The target was the Mif2/CENP-C cupin domain-containing protein from Amblyomma americanum.

Target sequence: MGIMKLRPDCEKPLAVDYVHDMCFYVLDDGLMVSTVGDAWTLLEKGSVFRLLSGMPYSFKNVGTSTSKLFYVLMKPRT

Starting nanobody, numbered sequentially along its chain: QVQLVETGGGLVQTGGSLRLSCKASGRTSRINTVGWFRQAPGKERDFVAKINWVDGTTTYADSVKGRFTISRDNASNMVYLLMNNLKPEDTAVYYCAANLYDNDLSDRYEFWDYWGQGTQVTVSS

Predicted complex (target, then binder):
């Protein structure tokens, strides 16, 4: 389990986890995620989303304050 | 976007000291965290230490606590790893790494986005 924290105008560049699925809980407003090309989705505080193993993803903070995501790593079902 | 270059590696005897340096360049204003990892032959990269670029908070692996000190010089965009009381088990290639975000699981090398080329540290008996 962990927390990712992004300051304003900061990003997590493109990444892929080939071993785990990830489940995210959005702790603050202002974050965007991309999983498909250049398409960015604004994440609402309190929402939950999952990234499957092998899916590329990136985050950016388009808000004015530090924003956080809580997450867990899960093994994919065999 | 961010470039990291390590210097200061070399050969040292057991009980000796070395200081590694990591120069950050490029978009350094967005760096959140800088850390050191090491990789012995046949092993994965293991976490050594990290420092928060903004507030100076430090974290160390248990195997190096009390012997290694991570520090920074914000004016020069430098991060240092002072390694005292070196042991043969400390022999590895040491890597500087950086992230533009903070992450609680930052001891996992898979979550680090920017890396230097590595510098060899060899501790002889």

All the structures and outcomes here were predicted computationally, and none was tested at the bench.

## Design 1

We begin in the binder's CDR3, with Asn103 to Glu, Arg108 to Gly and Phe111 to Pro. In the prediction, this looked like a worse binder than the starting nanobody, our first template. Phe111 had rested against the target's Met4, Met22, Tyr71 and Leu73, with Asn103 hydrogen-bonding to Tyr71 and Arg108 lying against Leu73. The variant found no reliable pose, perhaps because it had less to offer that hydrophobic patch.

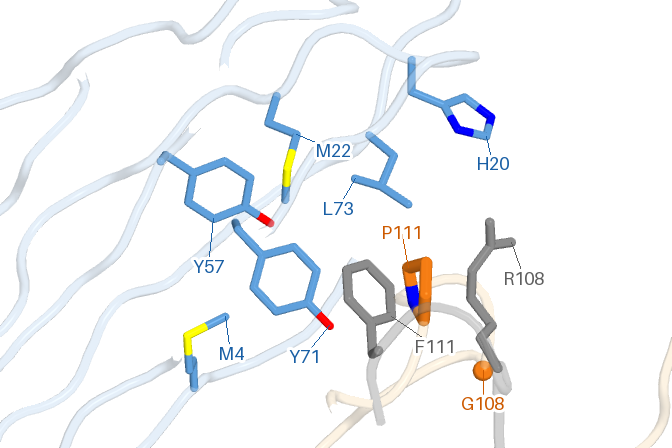
Phe111 to Pro and Arg108 to Gly near target Met4, Met22, Tyr71 and Leu73, with old side chains gray, new ones orange and target residues blue. The close-ups each come from a single predicted structure, whose polar contacts are dashed; only those that persist from model to model count as bonds in the text.

## Design 2

Next came Leu105 to Phe, Asp113 to Leu and Tyr114 to Thr. Predicted affinity trailed the template's. Leu105 had touched the target's Met1, Gly2 and Tyr71, while the other two met Pro13. The new pose was uncertain, but leucine could not replace Asp113's salt bridge to target Lys12.

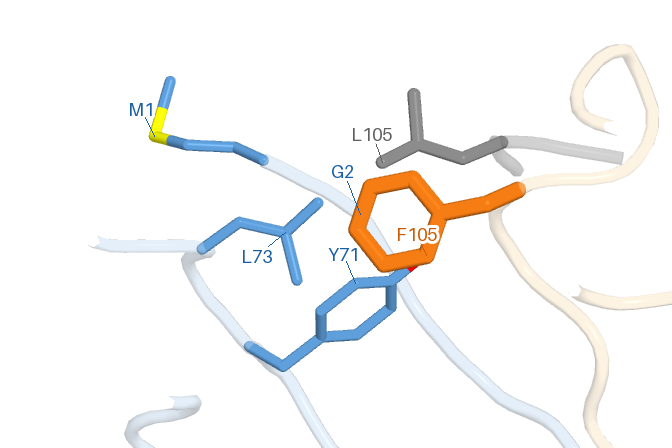
Leu105 to Phe, overlaid on the template's pose, near target Met1, Gly2 and Tyr71.

## Design 3

For Ser29 to Ile, Ile31 to Leu and Val54 to Thr, the computed effect on binding was about neutral, and the template stayed. All three positions loosened or lost contact with target Arg7, including a hydrogen bond from Ile31's backbone. Those particular contacts apparently counted for little.

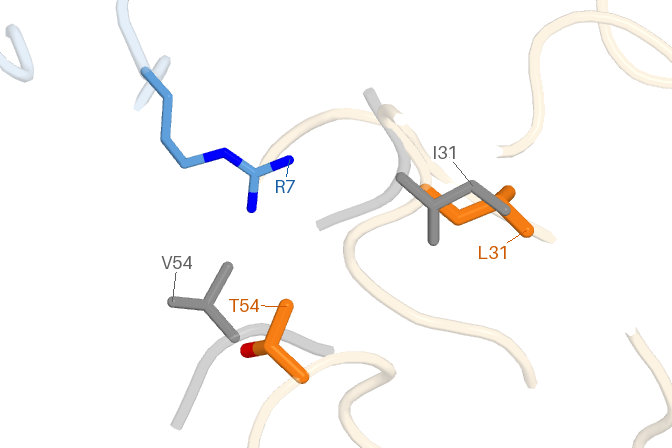
Ile31 to Leu and Val54 to Thr beside target Arg7.

## Design 4

Val54 to Phe, Leu100 to Gln and Asp104 to Leu appeared to improve modelled binding, and this became the template. Leu100 had only grazed the target, whereas Gln100 lay against its Glu11 and hydrogen-bonded to that backbone. Phe54 still met target Arg7. Leu104 kept the main-chain pairing with target Ile3, though not aspartate's additional hydrogen bond. Any of the three could have supplied the gain.

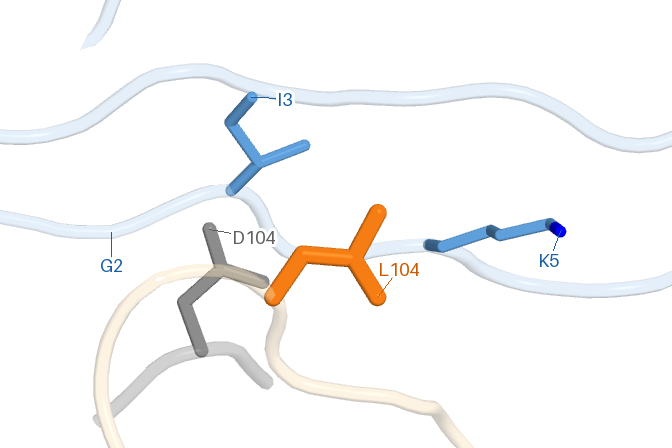
Asp104 to Leu beside target Gly2, Ile3 and Lys5.

## Design 5

Asn32 to Gly, Asn103 to Val and Asp113 to Tyr were predicted to reduce affinity sharply. The old side chains had made hydrogen bonds to target Arg7 and Tyr71 and a salt bridge to Lys12, respectively. Giving up that polar chemistry all at once may explain why no convincing pose emerged.

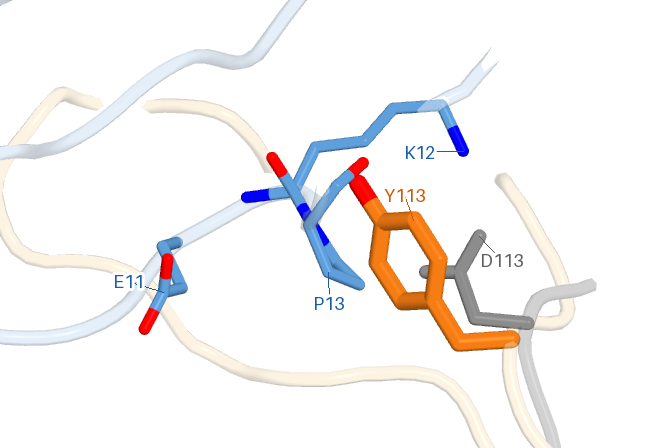
Asp113 to Tyr, overlaid on the template's pose, near target Glu11, Lys12 and Pro13.

## Design 6

With Tyr101 to His, Leu104 to Met and Asp113 to Met, the variant performed far worse than the template in the prediction. Tyr101 had nestled against target Met4, Leu6 and Lys12, hydrogen-bonding to the lysine. Histidine is shorter, and Met113 has no charge, so I suspect that lysine lost its partners, although the binder could not be placed reliably.

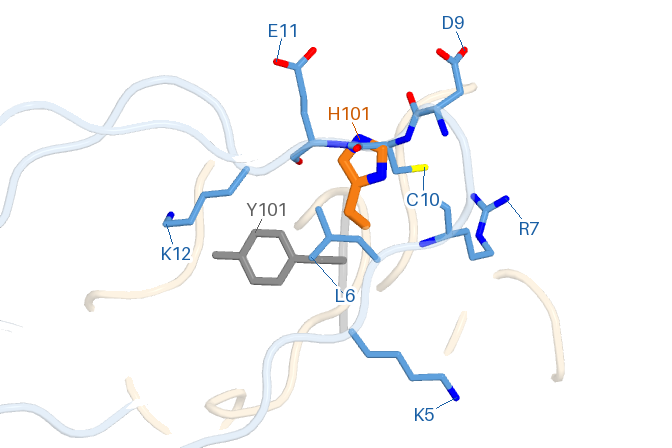
Tyr101 to His, overlaid on the template's pose, near target Leu6 and Lys12.

## Design 7

Now consider Asp55 to Glu, Thr58 to Ile and Asn103 to Asp. This looked like a better binder in the prediction, and all three mutations were carried forward. Glu55, one carbon longer than aspartate, reached target Lys5 to form a salt bridge. Asp103 kept the hydrogen bond to target Tyr71 and added one to the backbone of Ile3. Ile58 made no lasting contact, so the two acids seem the likelier contributors.

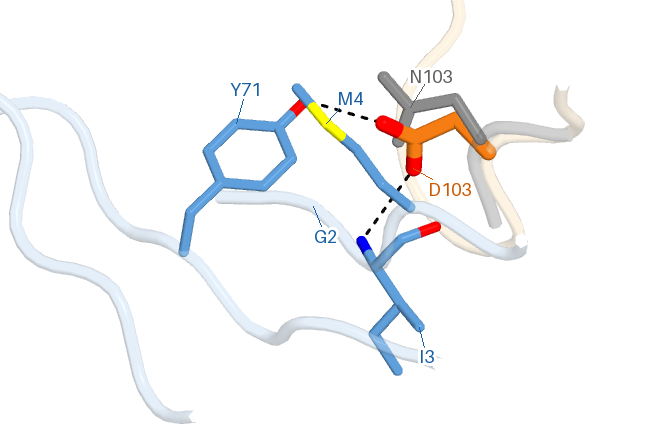
Asn103 to Asp among target Gly2, Ile3, Met4 and Tyr71.

## Design 8

With Phe54 to Leu, Arg108 to Lys and Tyr114 to Gln, computed affinity fell far behind the new template's. Phe54 had leaned on target Arg7 and Arg108 on Leu73, while Tyr114 only brushed Pro13. The flat faces of a ring and a guanidinium group may pack better here, but without a trustworthy pose that remains a guess.

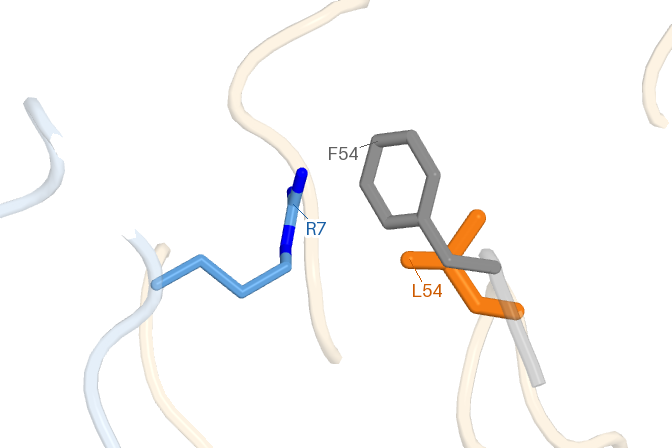
Phe54 to Leu beside target Arg7.

## Design 9

A single CDR2 mutation, Trp53 to Leu, had a favorable predicted effect on binding and gave us the next template. Neither side chain touched the target consistently, so the contacts do not explain the gain.

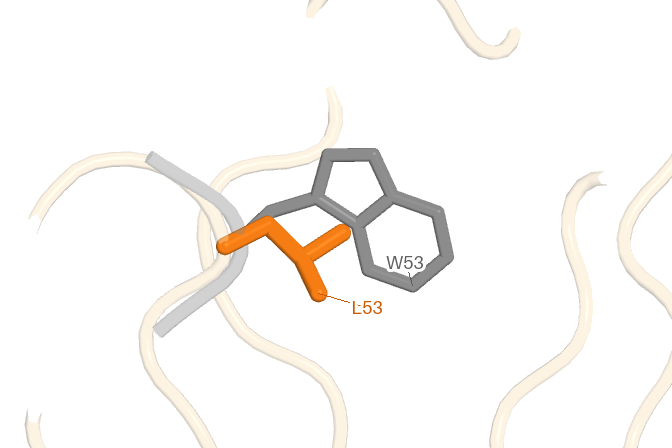
Trp53 to Leu, with no target residue close enough to draw.

## Design 10

Asn32 to Ser, Tyr101 to Leu and Leu104 to Asp appeared to impair modelled binding severely. Ser32 gained a hydrogen bond to target Arg7, and Asp104 gained one to the backbone of Ile3 while ceasing to pack against Lys5. Leu101 lost tyrosine's contact with target Leu6 and its hydrogen bond to Lys12. The new hydrogen bonds apparently could not make up for what was lost.

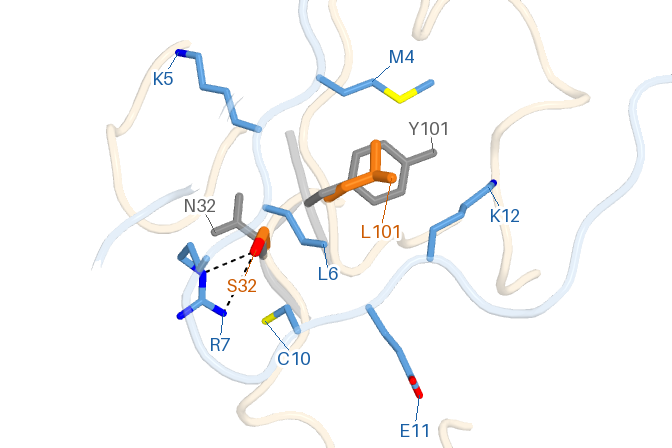
Tyr101 to Leu and Asn32 to Ser near target Met4, Leu6, Arg7 and Lys12.

## Design 11

Leu104 to Glu, Leu105 to Gly and Phe111 to Ile were predicted to reduce affinity greatly. Glu104 did form a salt bridge with target Lys5. But Gly105 gave up nearly all the packing along the target's Met1 to Ile3, and Ile111 no longer covered Met4, Met22, Tyr71 and Leu73. The lost nonpolar contact probably outweighed the new charge pair.

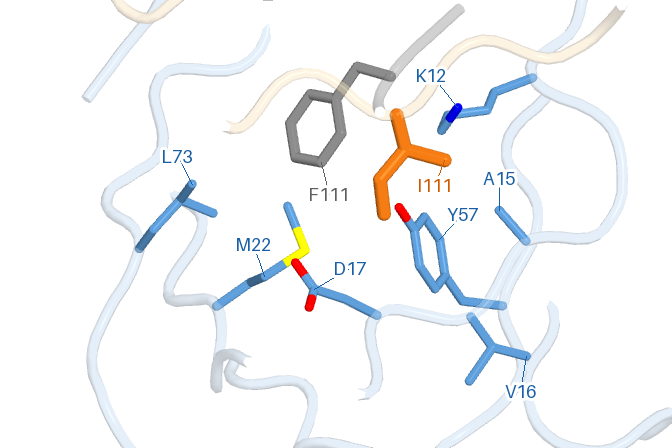
Phe111 to Ile near target Lys12, Met22 and Leu73.

## Design 12

The variant with Asn32 to Asp, Asp102 to Gln and Asp113 to Asn was computed to perform far worse than the template. Asp32 paired with target Arg7, and Gln102 added a hydrogen bond to Lys5. Neutral Asn113, however, lost the salt bridge to target Lys12, and Phe111's backbone let go of that lysine too. Engaging Lys12 may matter more than either addition.

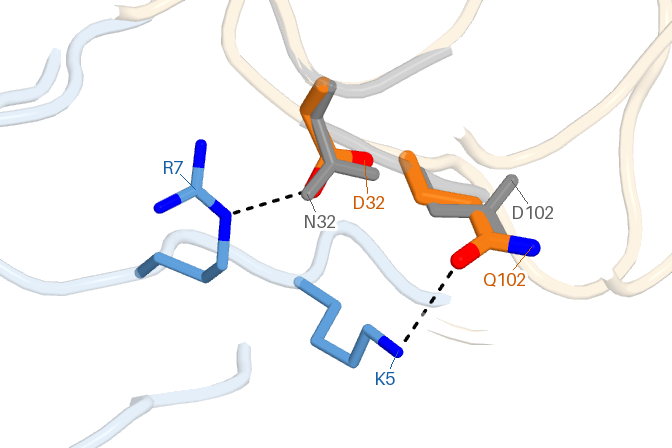
Asp102 to Gln and Asn32 to Asp beside target Lys5 and Arg7.

## Design 13

Then came Glu55 to Pro, Asp103 to Asn and Phe111 to Leu. This looked like a far weaker binder in the prediction. No dependable pose emerged, but the mutations removed the acids that had met target Lys5 and Ile3, together with the ring that had covered the hydrophobic patch.

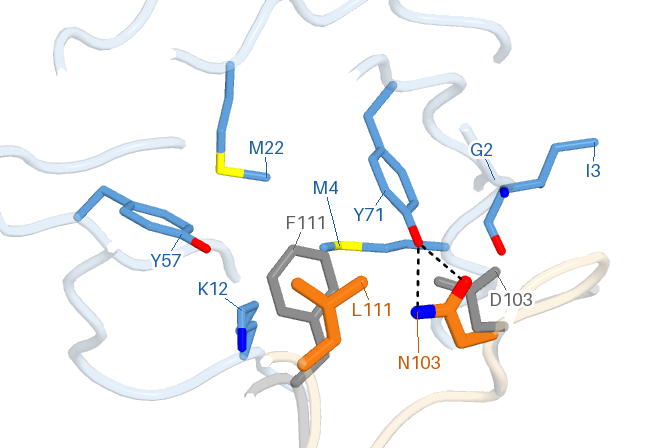
Phe111 to Leu and Asp103 to Asn near target Ile3, Met4, Met22 and Tyr71.

## Design 14

With Asp102 to Ile alone, expected affinity trailed the template's by a wide margin. Asp102 had paired with target Lys5 backbone to backbone, which isoleucine could in principle also do, so that contact does not explain the loss. The pose was unresolved, and perhaps a branched, nonpolar side chain disturbed the loop's shape.

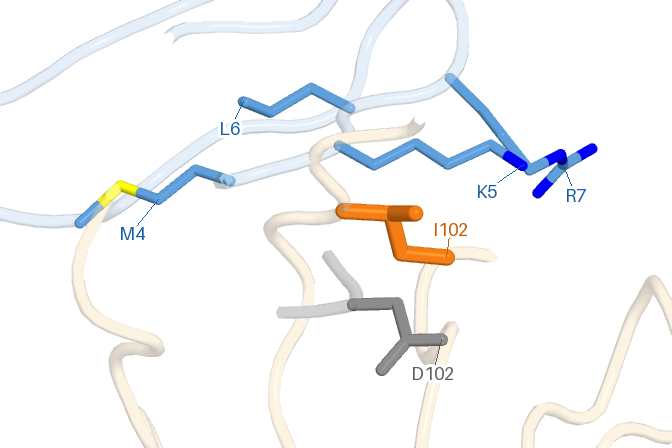
Asp102 to Ile, overlaid on the template's pose, along target Met4 to Arg7.

## Design 15

For Gln100 to Phe, Leu104 to Asp and Leu105 to Val, the predicted effect on binding was strongly unfavorable. Phe100, having no polar side chain, lost the hydrogen bond to target Glu11. The shorter Val105 scarcely reached target Met1 and Gly2, and Asp104 kept only its backbone pairing with Ile3. The binder's Glu55 also lost its salt bridge, suggesting a wider loosening.

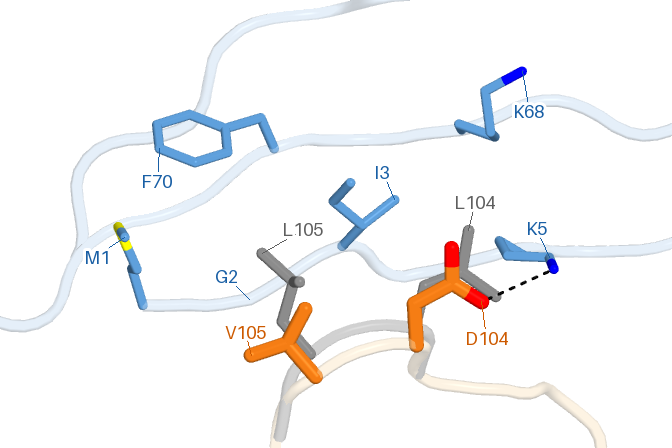
Leu104 to Asp and Leu105 to Val near target Met1, Gly2, Ile3 and Lys5.

## Design 16

Gln100 to Glu, Asp103 to Asn and Phe111 to Leu appeared to weaken computed binding greatly. Glu100 preserved the contacts with target Glu11, though it put like charges together. Asn103 lost the hydrogen bond to target Ile3, and Leu111 reached only Tyr71. As with isoleucine, a smaller aliphatic side chain seemed unable to span the patch.

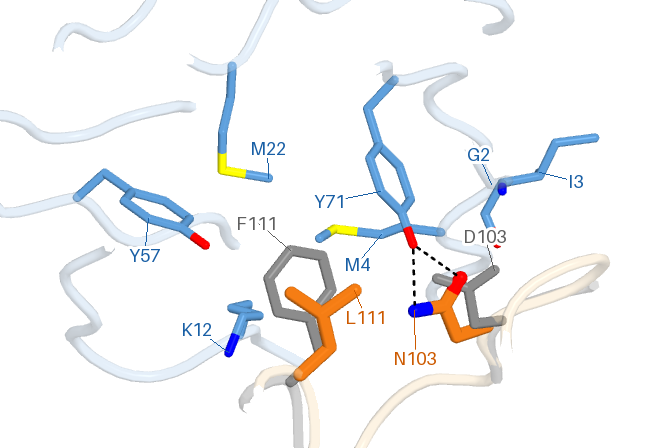
Phe111 to Leu and Asp103 to Asn beside target Ile3, Met4, Met22 and Tyr71.

## Design 17

With Glu55 to Tyr alone, the variant was predicted to perform worse than the template. Tyrosine only skimmed target Lys5, where glutamate had formed a salt bridge. This was our cleanest evidence that the charge pair contributed.

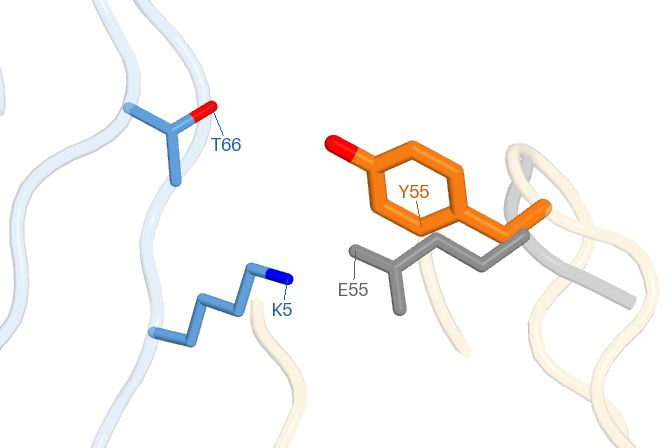
Glu55 to Tyr near target Lys5 and Thr66.

## Design 18

With Glu55 to Trp, Asp102 to Trp and Asp103 to Gly, the modelled variant looked like a far worse binder. The old residues had held target Lys5, Ile3 and Tyr71, and no credible pose survived their replacement. That fitted the earlier losses at binder positions 55 and 102, though the effects cannot be separated.

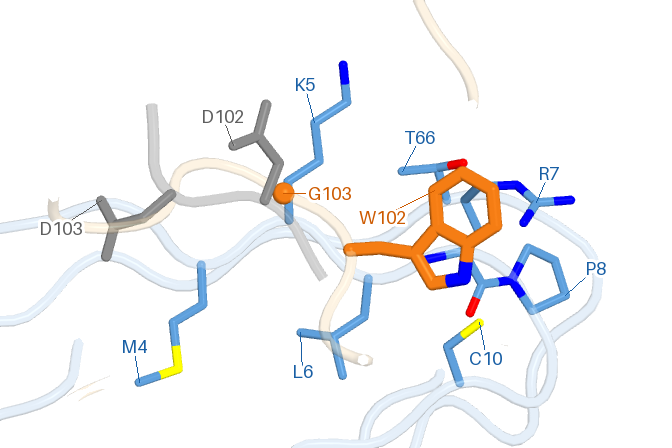
Asp102 to Trp and Asp103 to Gly, overlaid on the template's pose, near target Met4, Lys5, Leu6 and Arg7.

## What the target wants from a binder

The best was design 9, predicted to bind far better than the starting nanobody. It carried Trp53 to Leu, Val54 to Phe, Asp55 to Glu, Thr58 to Ile, Leu100 to Gln, Asn103 to Asp and Asp104 to Leu.

Its sequence: QVQLVETGGGLVQTGGSLRLSCKASGRTSRINTVGWFRQAPGKERDFVAKINLFEGTITYADSVKGRFTISRDNASNMVYLLMNNLKPEDTAVYYCAANQYDDLLSDRYEFWDYWGQGTQVTVSS

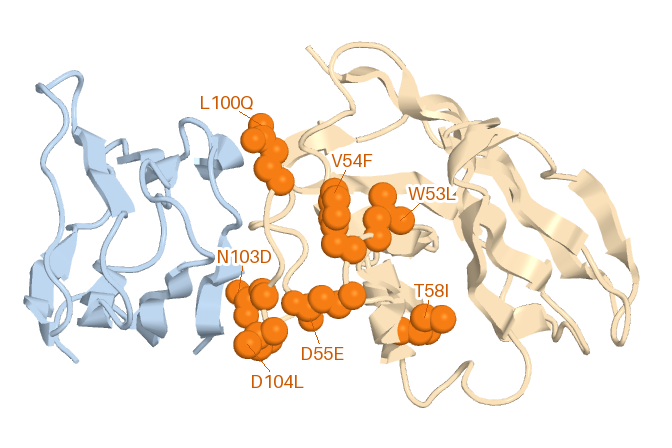
The final complex, with the target pale blue, the binder pale orange and side chains that differ from the start as orange spheres.

So what should you take away? The predictions favored a CDR3 whose backbone paired with the target's Ile3 and Lys5, through Leu104 and Asp102. Around that pairing they favored aromatic rings, with Phe111 over target Met4, Met22, Tyr71 and Leu73, and Tyr101 against Met4, Leu6 and Lys12. Further packing came from Leu105 along the target's first residues, Arg108 on its Leu73 and Phe54 on its Arg7.

They also favored well-placed polar groups on the binder: Glu55 and Asp113 opposite target Lys5 and Lys12, Asp103 bridging Ile3 and Tyr71, and Gln100 reaching the backbone of Glu11. Leucine beat tryptophan at binder position 53, for reasons unknown.

On this evidence, avoid shrinking the binder's aromatic anchors or Leu105, and avoid replacing its interface acids with uncharged residues, even in exchange for new polar contacts elsewhere. Only positions 53, 55 and 102 were changed alone, so the rest of this advice is inferred from mutations made together.